A phenylalanine in a loop of the target, flanked by isoleucine and serine, was the most distinctive residue of this site. The target was a thioredoxin family protein from Gudongella, possibly just one domain of it, and the binder was a nanobody.

Target sequence: MEESRIFWIKDQTELDEFSARGRFILYFSSKGCNVCHSVFPKLIQLLKDHPIDIGRIDVDDSKKLAGQSLIFSIPTIIIFDEGREIHRESRFIDFLGLERLFSIMFQ

Starting nanobody: QVQLQESGGGLVQTGGSLRLSCKASGRTSSILLMAWSRQAPGKQREFVASIIWSSGSTYYSGSVKGRFTVSRDNAKETVYLQMNDLKPEDSAVYYCAAGATKSPDRPNEEEVYWGRGTQVTVSS

The two are predicted to dock like this:
Amino acid sequence: MEESRIFWIKDQTELDEFSARGRFILYFSSKGCNVCHSVFPKLIQLLKDHPIDIGRIDVDDSKKLAGQSLIFSIPTIIIFDEGREIHRESRFIDFLGLERLFSIMFQ
Amino acid sequence: QVQLQESGGGLVQTGGSLRLSCKASGRTSSILLMAWSRQAPGKQREFVASIIWSSGSTYYSGSVKGRFTVSRDNAKETVYLQMNDLKPEDSAVYYCAAGATKSPDRPNEEEVYWGRGTQVTVSS
């Protein structure tokens, strides 16, 4: 059974290499964010049947990447398809909406 | 739904100053933050500075901290970038960006808008 792979991204070079995938998720969080810790496992569970590689970025360790991605708050989920951002949402994550989006993406 | 227009770029000597402006129009009530990025020829676009729209909190890249100041004028829907002590390595096209809510019905869904850019050239 294939699972989503998780990559920690620390700088622009790593982000560029990761982004070559065309279809991927960026997950912005911080170590002190309790909501971020509870959201990430739920995201993984949603992707159980439709694995997508996830790039994790710690906004405190990688402030330049957070700025470059225009991160307002955490957690933030940004979804890319065909190399283009198609969806982003932050803080209050709509898991039902994400489930529908993933269902459409993997048709 | 948000349009951004940069202005204030130009040619300046090393050590000089410039002030960039970015005027937002359209659904400006949806803006959560605004930011400045820059791109020099042959390089990737890089983050410069940002400001949280509601709180006024600011953040700067290390390469510009202490020299550049981002600020806002909510009455004019405008963000500024004051650039002091300019160096040749600051030469780039400067882009304004806005992160905004996509619609009132989905307040946690966000979208990013970009301006067309303004050229800054710092001569020796």

All structures and outcomes here were computed from predicted complexes, and none was measured. Numbering runs sequentially along each chain rather than following an antibody scheme.

That phenylalanine, F72, initially lay against the binder's L32, L33 and I52, while the nearby target L70 met L33, A97 and V112. CDR3 paired backbone to backbone with a target strand at R88 and S90, and the framework hydrogen-bonded to the target's D16 and Q68.

The first step was A35->V, at a CDR1 alanine that only grazed the target's L70. Predicted affinity fell sharply. The variant had no reliable placement on the target, perhaps because the position had too little room for a branched side chain.

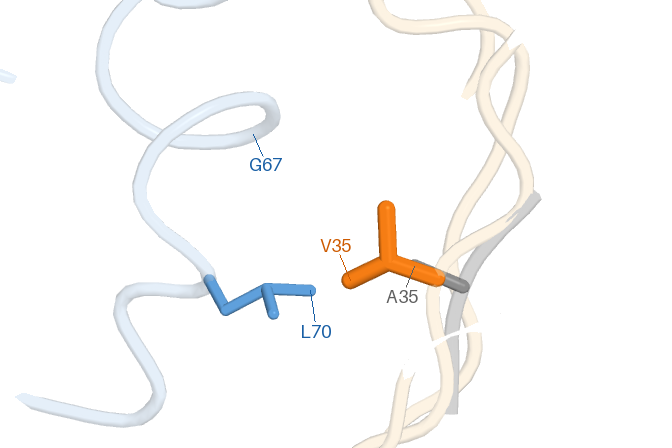
A35->V laid onto the earlier pose near target G67 and L70, with the old side chain gray, the new one orange and target residues blue. Only one of the repeated predictions is pictured each time, with dashes for its possible hydrogen bonds; some don't hold up in repeat predictions, and the text doesn't count them.

Next came L33->V/Y59->H. In CDR1, L33 rested against the target's L70 and F72, while Y59 in CDR2 had no consistent partner. The pair was predicted to bind far worse, and no convincing complex emerged. Valine may have been too short to cover the hydrophobic patch, though the histidine could also have contributed.

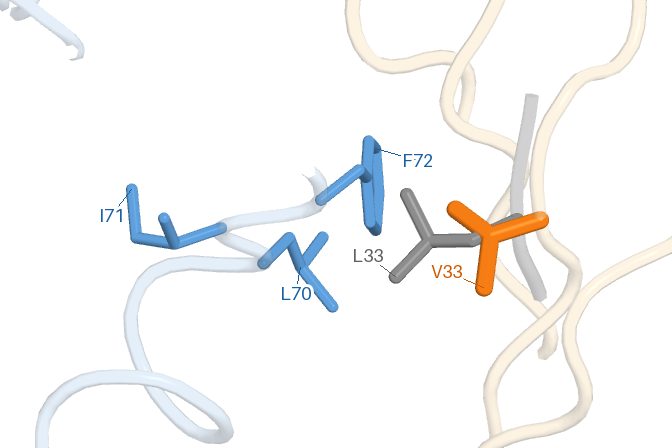
L33->V beside target L70, I71 and F72.

Step three, L32->Q/E109->Q, replaced a CDR1 leucine touching the target's F72 and a CDR3 glutamate touching its H87. This variant outperformed the start in silico and became the running best. Q32 stayed against F72, and Q109 reached E89 as well as H87. New hydrogen bonds linked the binder's P107 backbone to target R91, and its E110 to target S73. Removing a negative charge beside E89 plausibly helped, but neither change was tested alone.

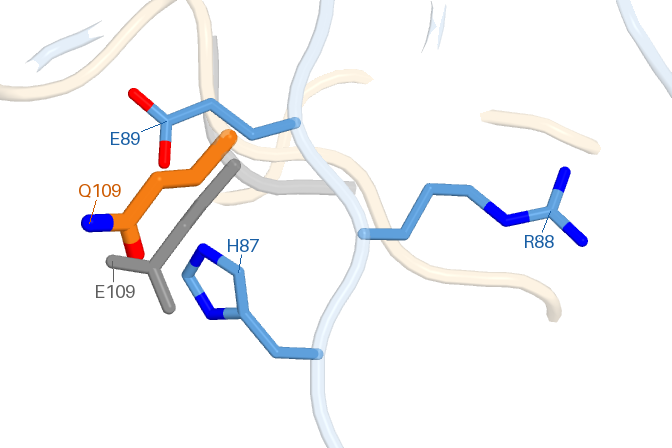
E109->Q with target H87, R88 and E89.

L33->T/E110->Q followed. L33 now leaned on the target's F72, while CDR3's E110 touched F72 and R88, hydrogen-bonded to S73 and S90, and paired with the R88 backbone. The result was a much poorer predicted binder with no dependable pose. Threonine offered less hydrophobic surface, and glutamine gave up a charge that probably suited R88, so either could have been responsible.

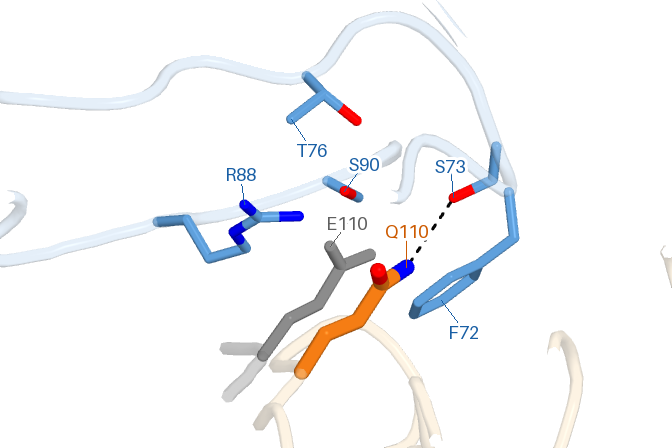
E110->Q among target F72, S73, T76, R88 and S90.

In step five, G99->L/E111->K altered two CDR3 residues, a glycine that just brushed the target's F72 and a glutamate without a regular contact. It underperformed the running best in silico. L99 reached F72 and R88, and K111 found no partner. However, the P107 bond to R91 disappeared, as did E110's contacts with F72 and S73. The leucine may have crowded E110, although an effect of the charge reversal could not be excluded.

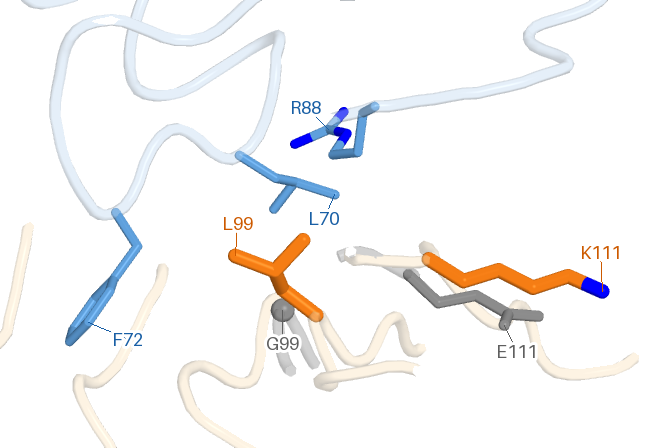
G99->L/E111->K with target L70, F72 and R88.

Step six was Y59->L alone, at a tyrosine that lay along the target's K63 and K64 in the running best. Predicted affinity was essentially unchanged, and the change was not kept. Leucine retained only the K63 contact, and the P107 bond to R91 dropped out. The aromatic ring seemed dispensable, perhaps because leucine could also lie against a lysine's hydrocarbon stem.

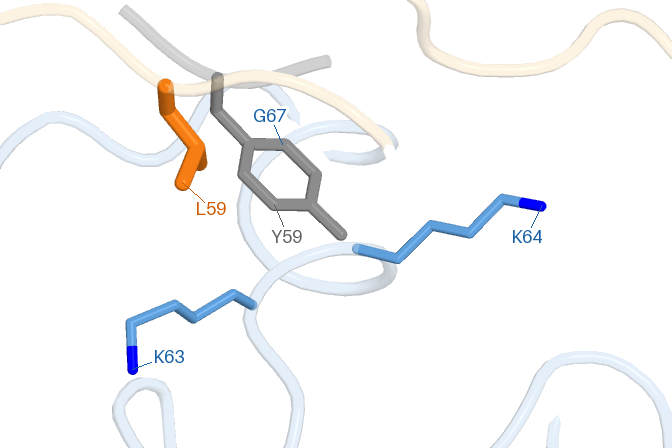
Y59->L near target K63, K64 and G67.

G99->Y/P107->K then changed the glycine at the edge of target F72 and the CDR3 proline whose backbone bonded to R91. This design was predicted to bind much worse and could not be placed with confidence. Tyrosine may have been too bulky, or lysine may have been unwelcome near the arginine.

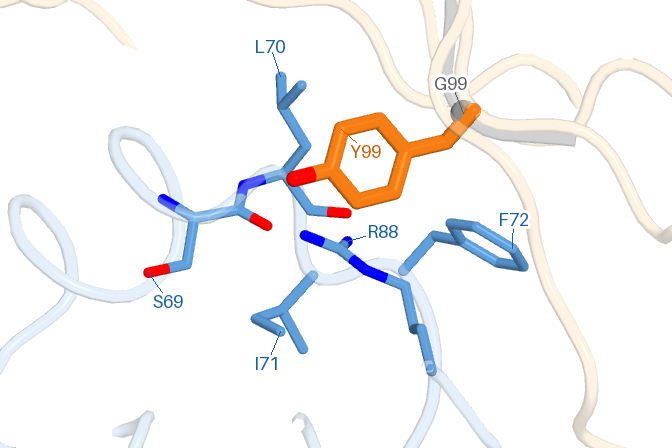
G99->Y laid onto the earlier pose, with target S69, L70, I71, F72 and R88.

Step eight combined Y59->L/P107->A, removing the tyrosine along target K63 and K64 and the proline bonded to R91. It performed about the same in silico, so the running best stood. L59 touched K63, A107 made no lasting contact, and the binder's I52 regained its contact with F72. Neither the proline ring nor the R91 bond appeared essential.

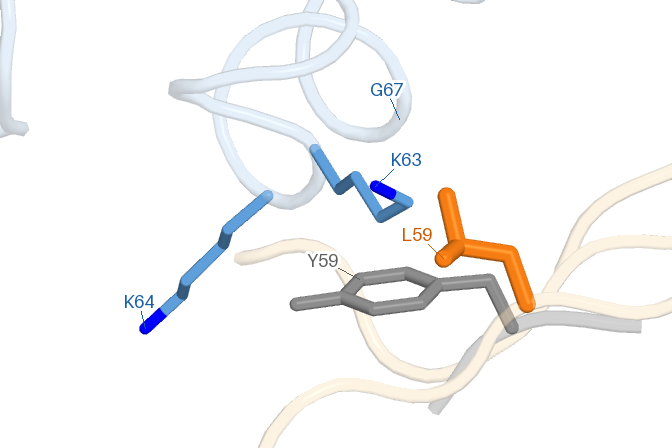
Y59->L beside target K63, K64 and G67.

Step nine was Q32->R/Y59->L, involving the glutamine against target F72 and the same tyrosine by K63 and K64. Predicted affinity rose, and both changes were carried forward. R32 lay against F72, L59 against K63, and I52 returned to F72, although the hydrogen bonds to R91 and S73 were lost. Since Y59->L alone had been neutral, arginine was the likelier source of the gain, possibly through a cation-pi interaction with the ring.

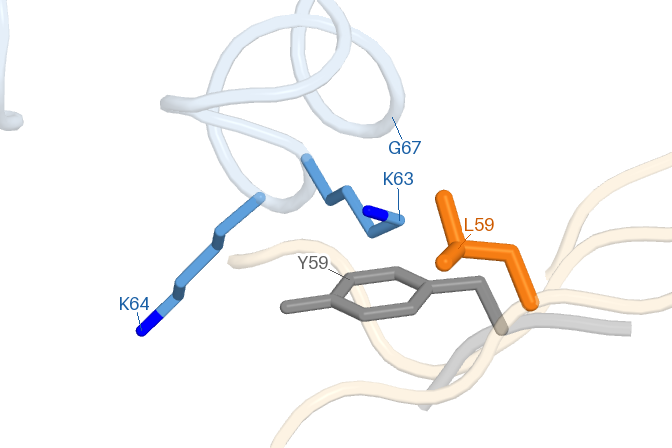
Y59->L with target K63, K64 and G67.

Then came I52->S/N108->W. I52 in CDR2 touched the target's F72, while N108 in CDR3 paired with the S90 backbone and hydrogen-bonded to the F92 backbone. The variant was a poorer predicted binder. S52 made no persistent contact, and W108 kept the S90 pairing but traded the F92 bond for contacts with E89 and D94. That extra surface apparently did not make up for what the two changes removed.

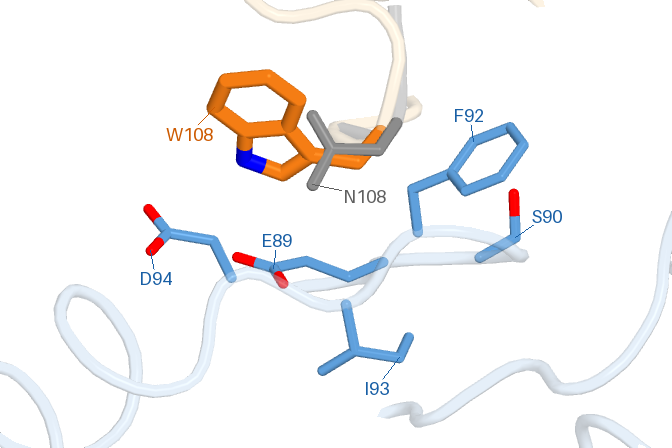
N108->W with target E89, S90, F92, I93 and D94.

L33->V/A35->L shortened the leucine on target F72 and enlarged the alanine that skimmed L70. It underperformed badly in silico, yielding no trustworthy pose. Moving bulk from one position to the other may have both uncovered F72 and overfilled a tight spot.

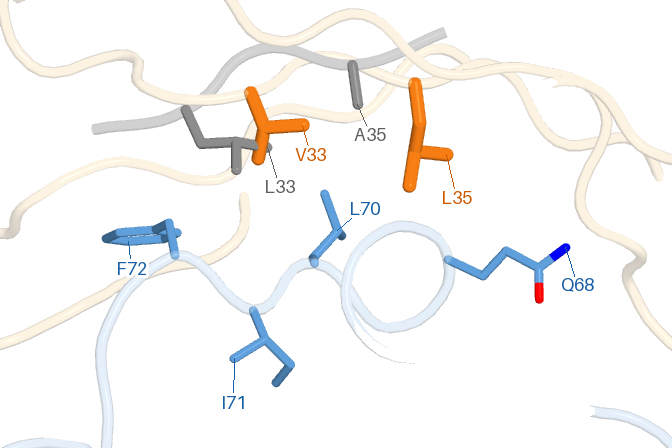
L33->V/A35->L near target Q68, L70, I71 and F72.

Step twelve, L59->F/G99->D, replaced the leucine against target K63 and the glycine bordering F72. Predicted affinity fell steeply, and the binding mode became uncertain. Position 59 had already accommodated an aromatic ring, which made the aspartate the stronger suspect.

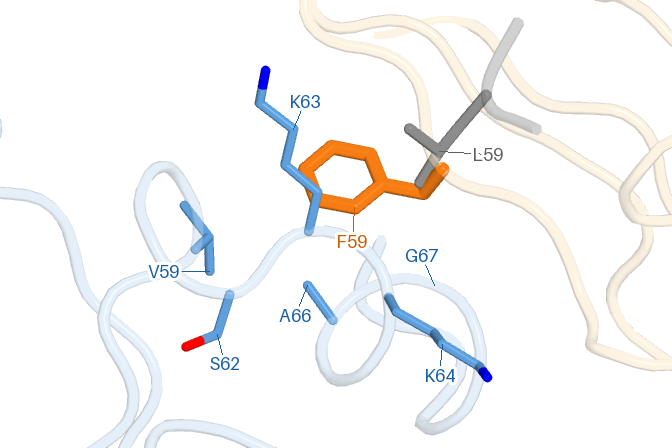
L59->F with target V59, S62, K63, K64, A66 and G67.

G99->D was then made alone, at the same glycine in faint contact with target F72. It too was predicted to bind far worse, with no settled pose. Aspartate was therefore sufficient for the loss, probably because it put a charge against the hydrophobic L70 and F72, close to the binder's own E110.

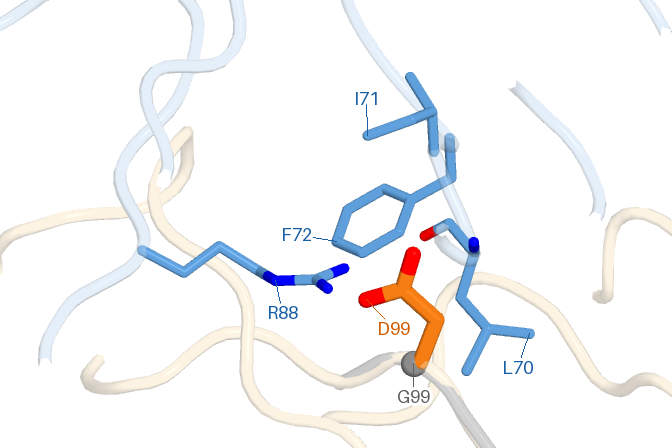
G99->D laid onto the earlier pose, with target L70, I71, F72 and R88.

In step fourteen, L33->D/A35->T changed the leucine resting on target F72 and the alanine just within reach of L70. This was a far poorer predicted binder, again without a credible complex. A carboxylate was likely a poor match for the hydrophobic patch, and threonine had the same branched shape as the valine tried at 35.

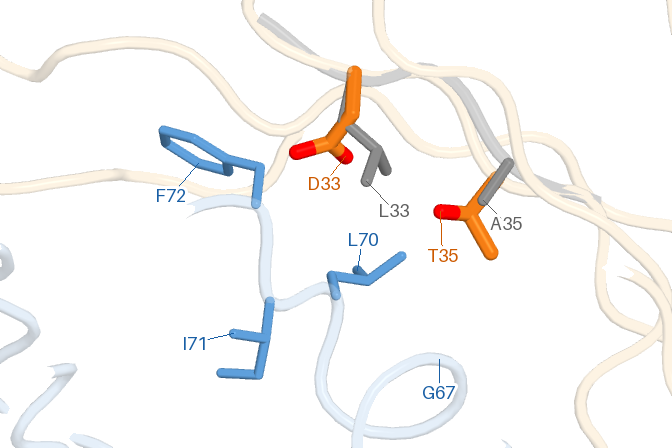
L33->D/A35->T laid onto the earlier pose, with target G67, L70, I71 and F72.

G99->V came next, once more at the glycine that scarcely reached target F72. It outperformed the running best in silico and replaced it. V99 sat against both L70 and F72. The likely explanation was a small hydrophobic gap that valine filled, where leucine and tyrosine may have been too large and aspartate too polar.

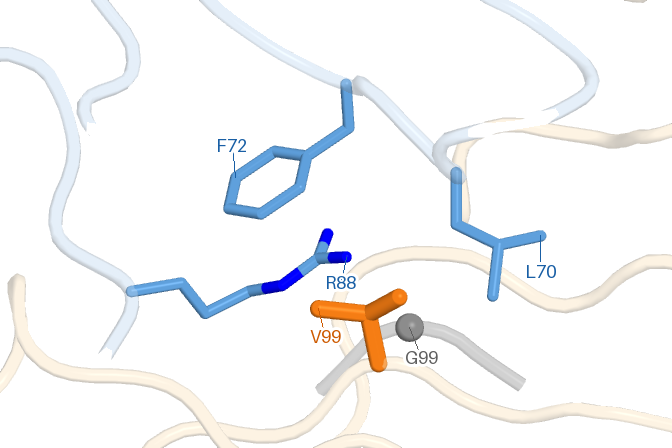
G99->V with target L70, F72 and R88.

Step sixteen was S30->G/S54->E, at serines in CDR1 and CDR2 that had no stable contact with the target. The variant was predicted to bind better, and both changes were kept. Neither new residue gained a steady partner, so the contacts did not explain the improvement.

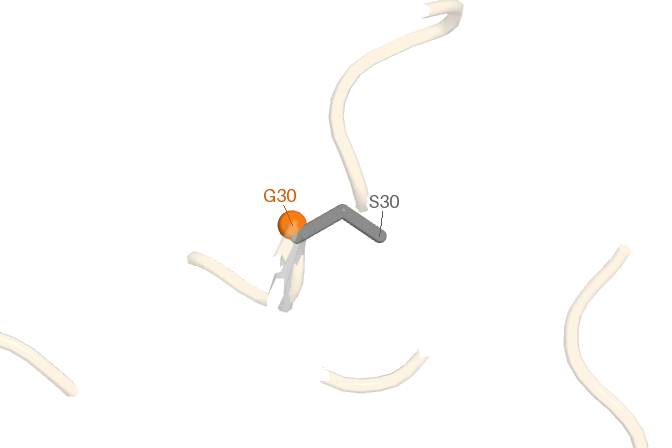
S30->G, with no target residue close enough to be drawn.

That design was the best overall. It carried S30->G/L32->R/S54->E/Y59->L/G99->V/E109->Q, had a confidently modelled interface, and was predicted to bind far better than the start.

Final nanobody: QVQLQESGGGLVQTGGSLRLSCKASGRTSGIRLMAWSRQAPGKQREFVASIIWESGSTLYSGSVKGRFTVSRDNAKETVYLQMNDLKPEDSAVYYCAAVATKSPDRPNQEEVYWGRGTQVTVSS

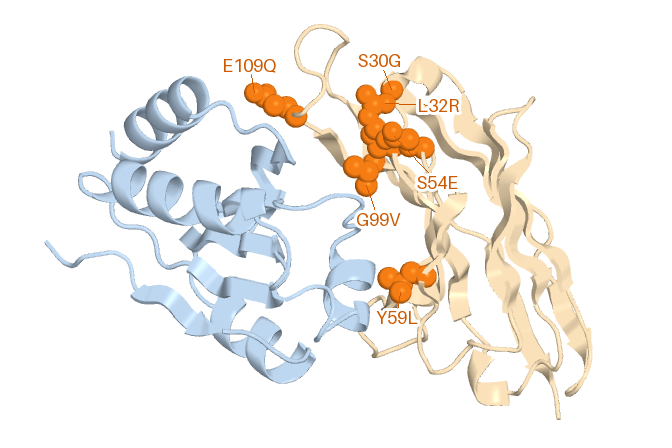
The final complex, with the target pale blue, the binder pale orange and the side chains that differ from the start as orange spheres.

Overall, the predictions favored a snug, mostly hydrophobic cover over the target's L70 and F72. The binder's L33 and V99 touched both, I52 and R32 flanked F72, and V112 and W114 met L70. Along the target's strand they favored backbone pairing through N108 and E110, with the glutamate beside R88 and a neutral Q109 beside H87 and E89. In the final model, K102 also hydrogen-bonded to target H87, and the framework's Q44, R45 and F47 held target D16, G67 and Q68, though none of these was varied. Position 59 accepted tyrosine or leucine against target K63.

The clearest things to avoid, according to the predictions, were aspartate at 99 and enlarging A35, where even valine alone was costly. Residues larger than valine at 99, smaller or polar replacements for L33, and changes to I52, N108 or E110 also fared poorly, but each came with a second change, so those warnings were less certain.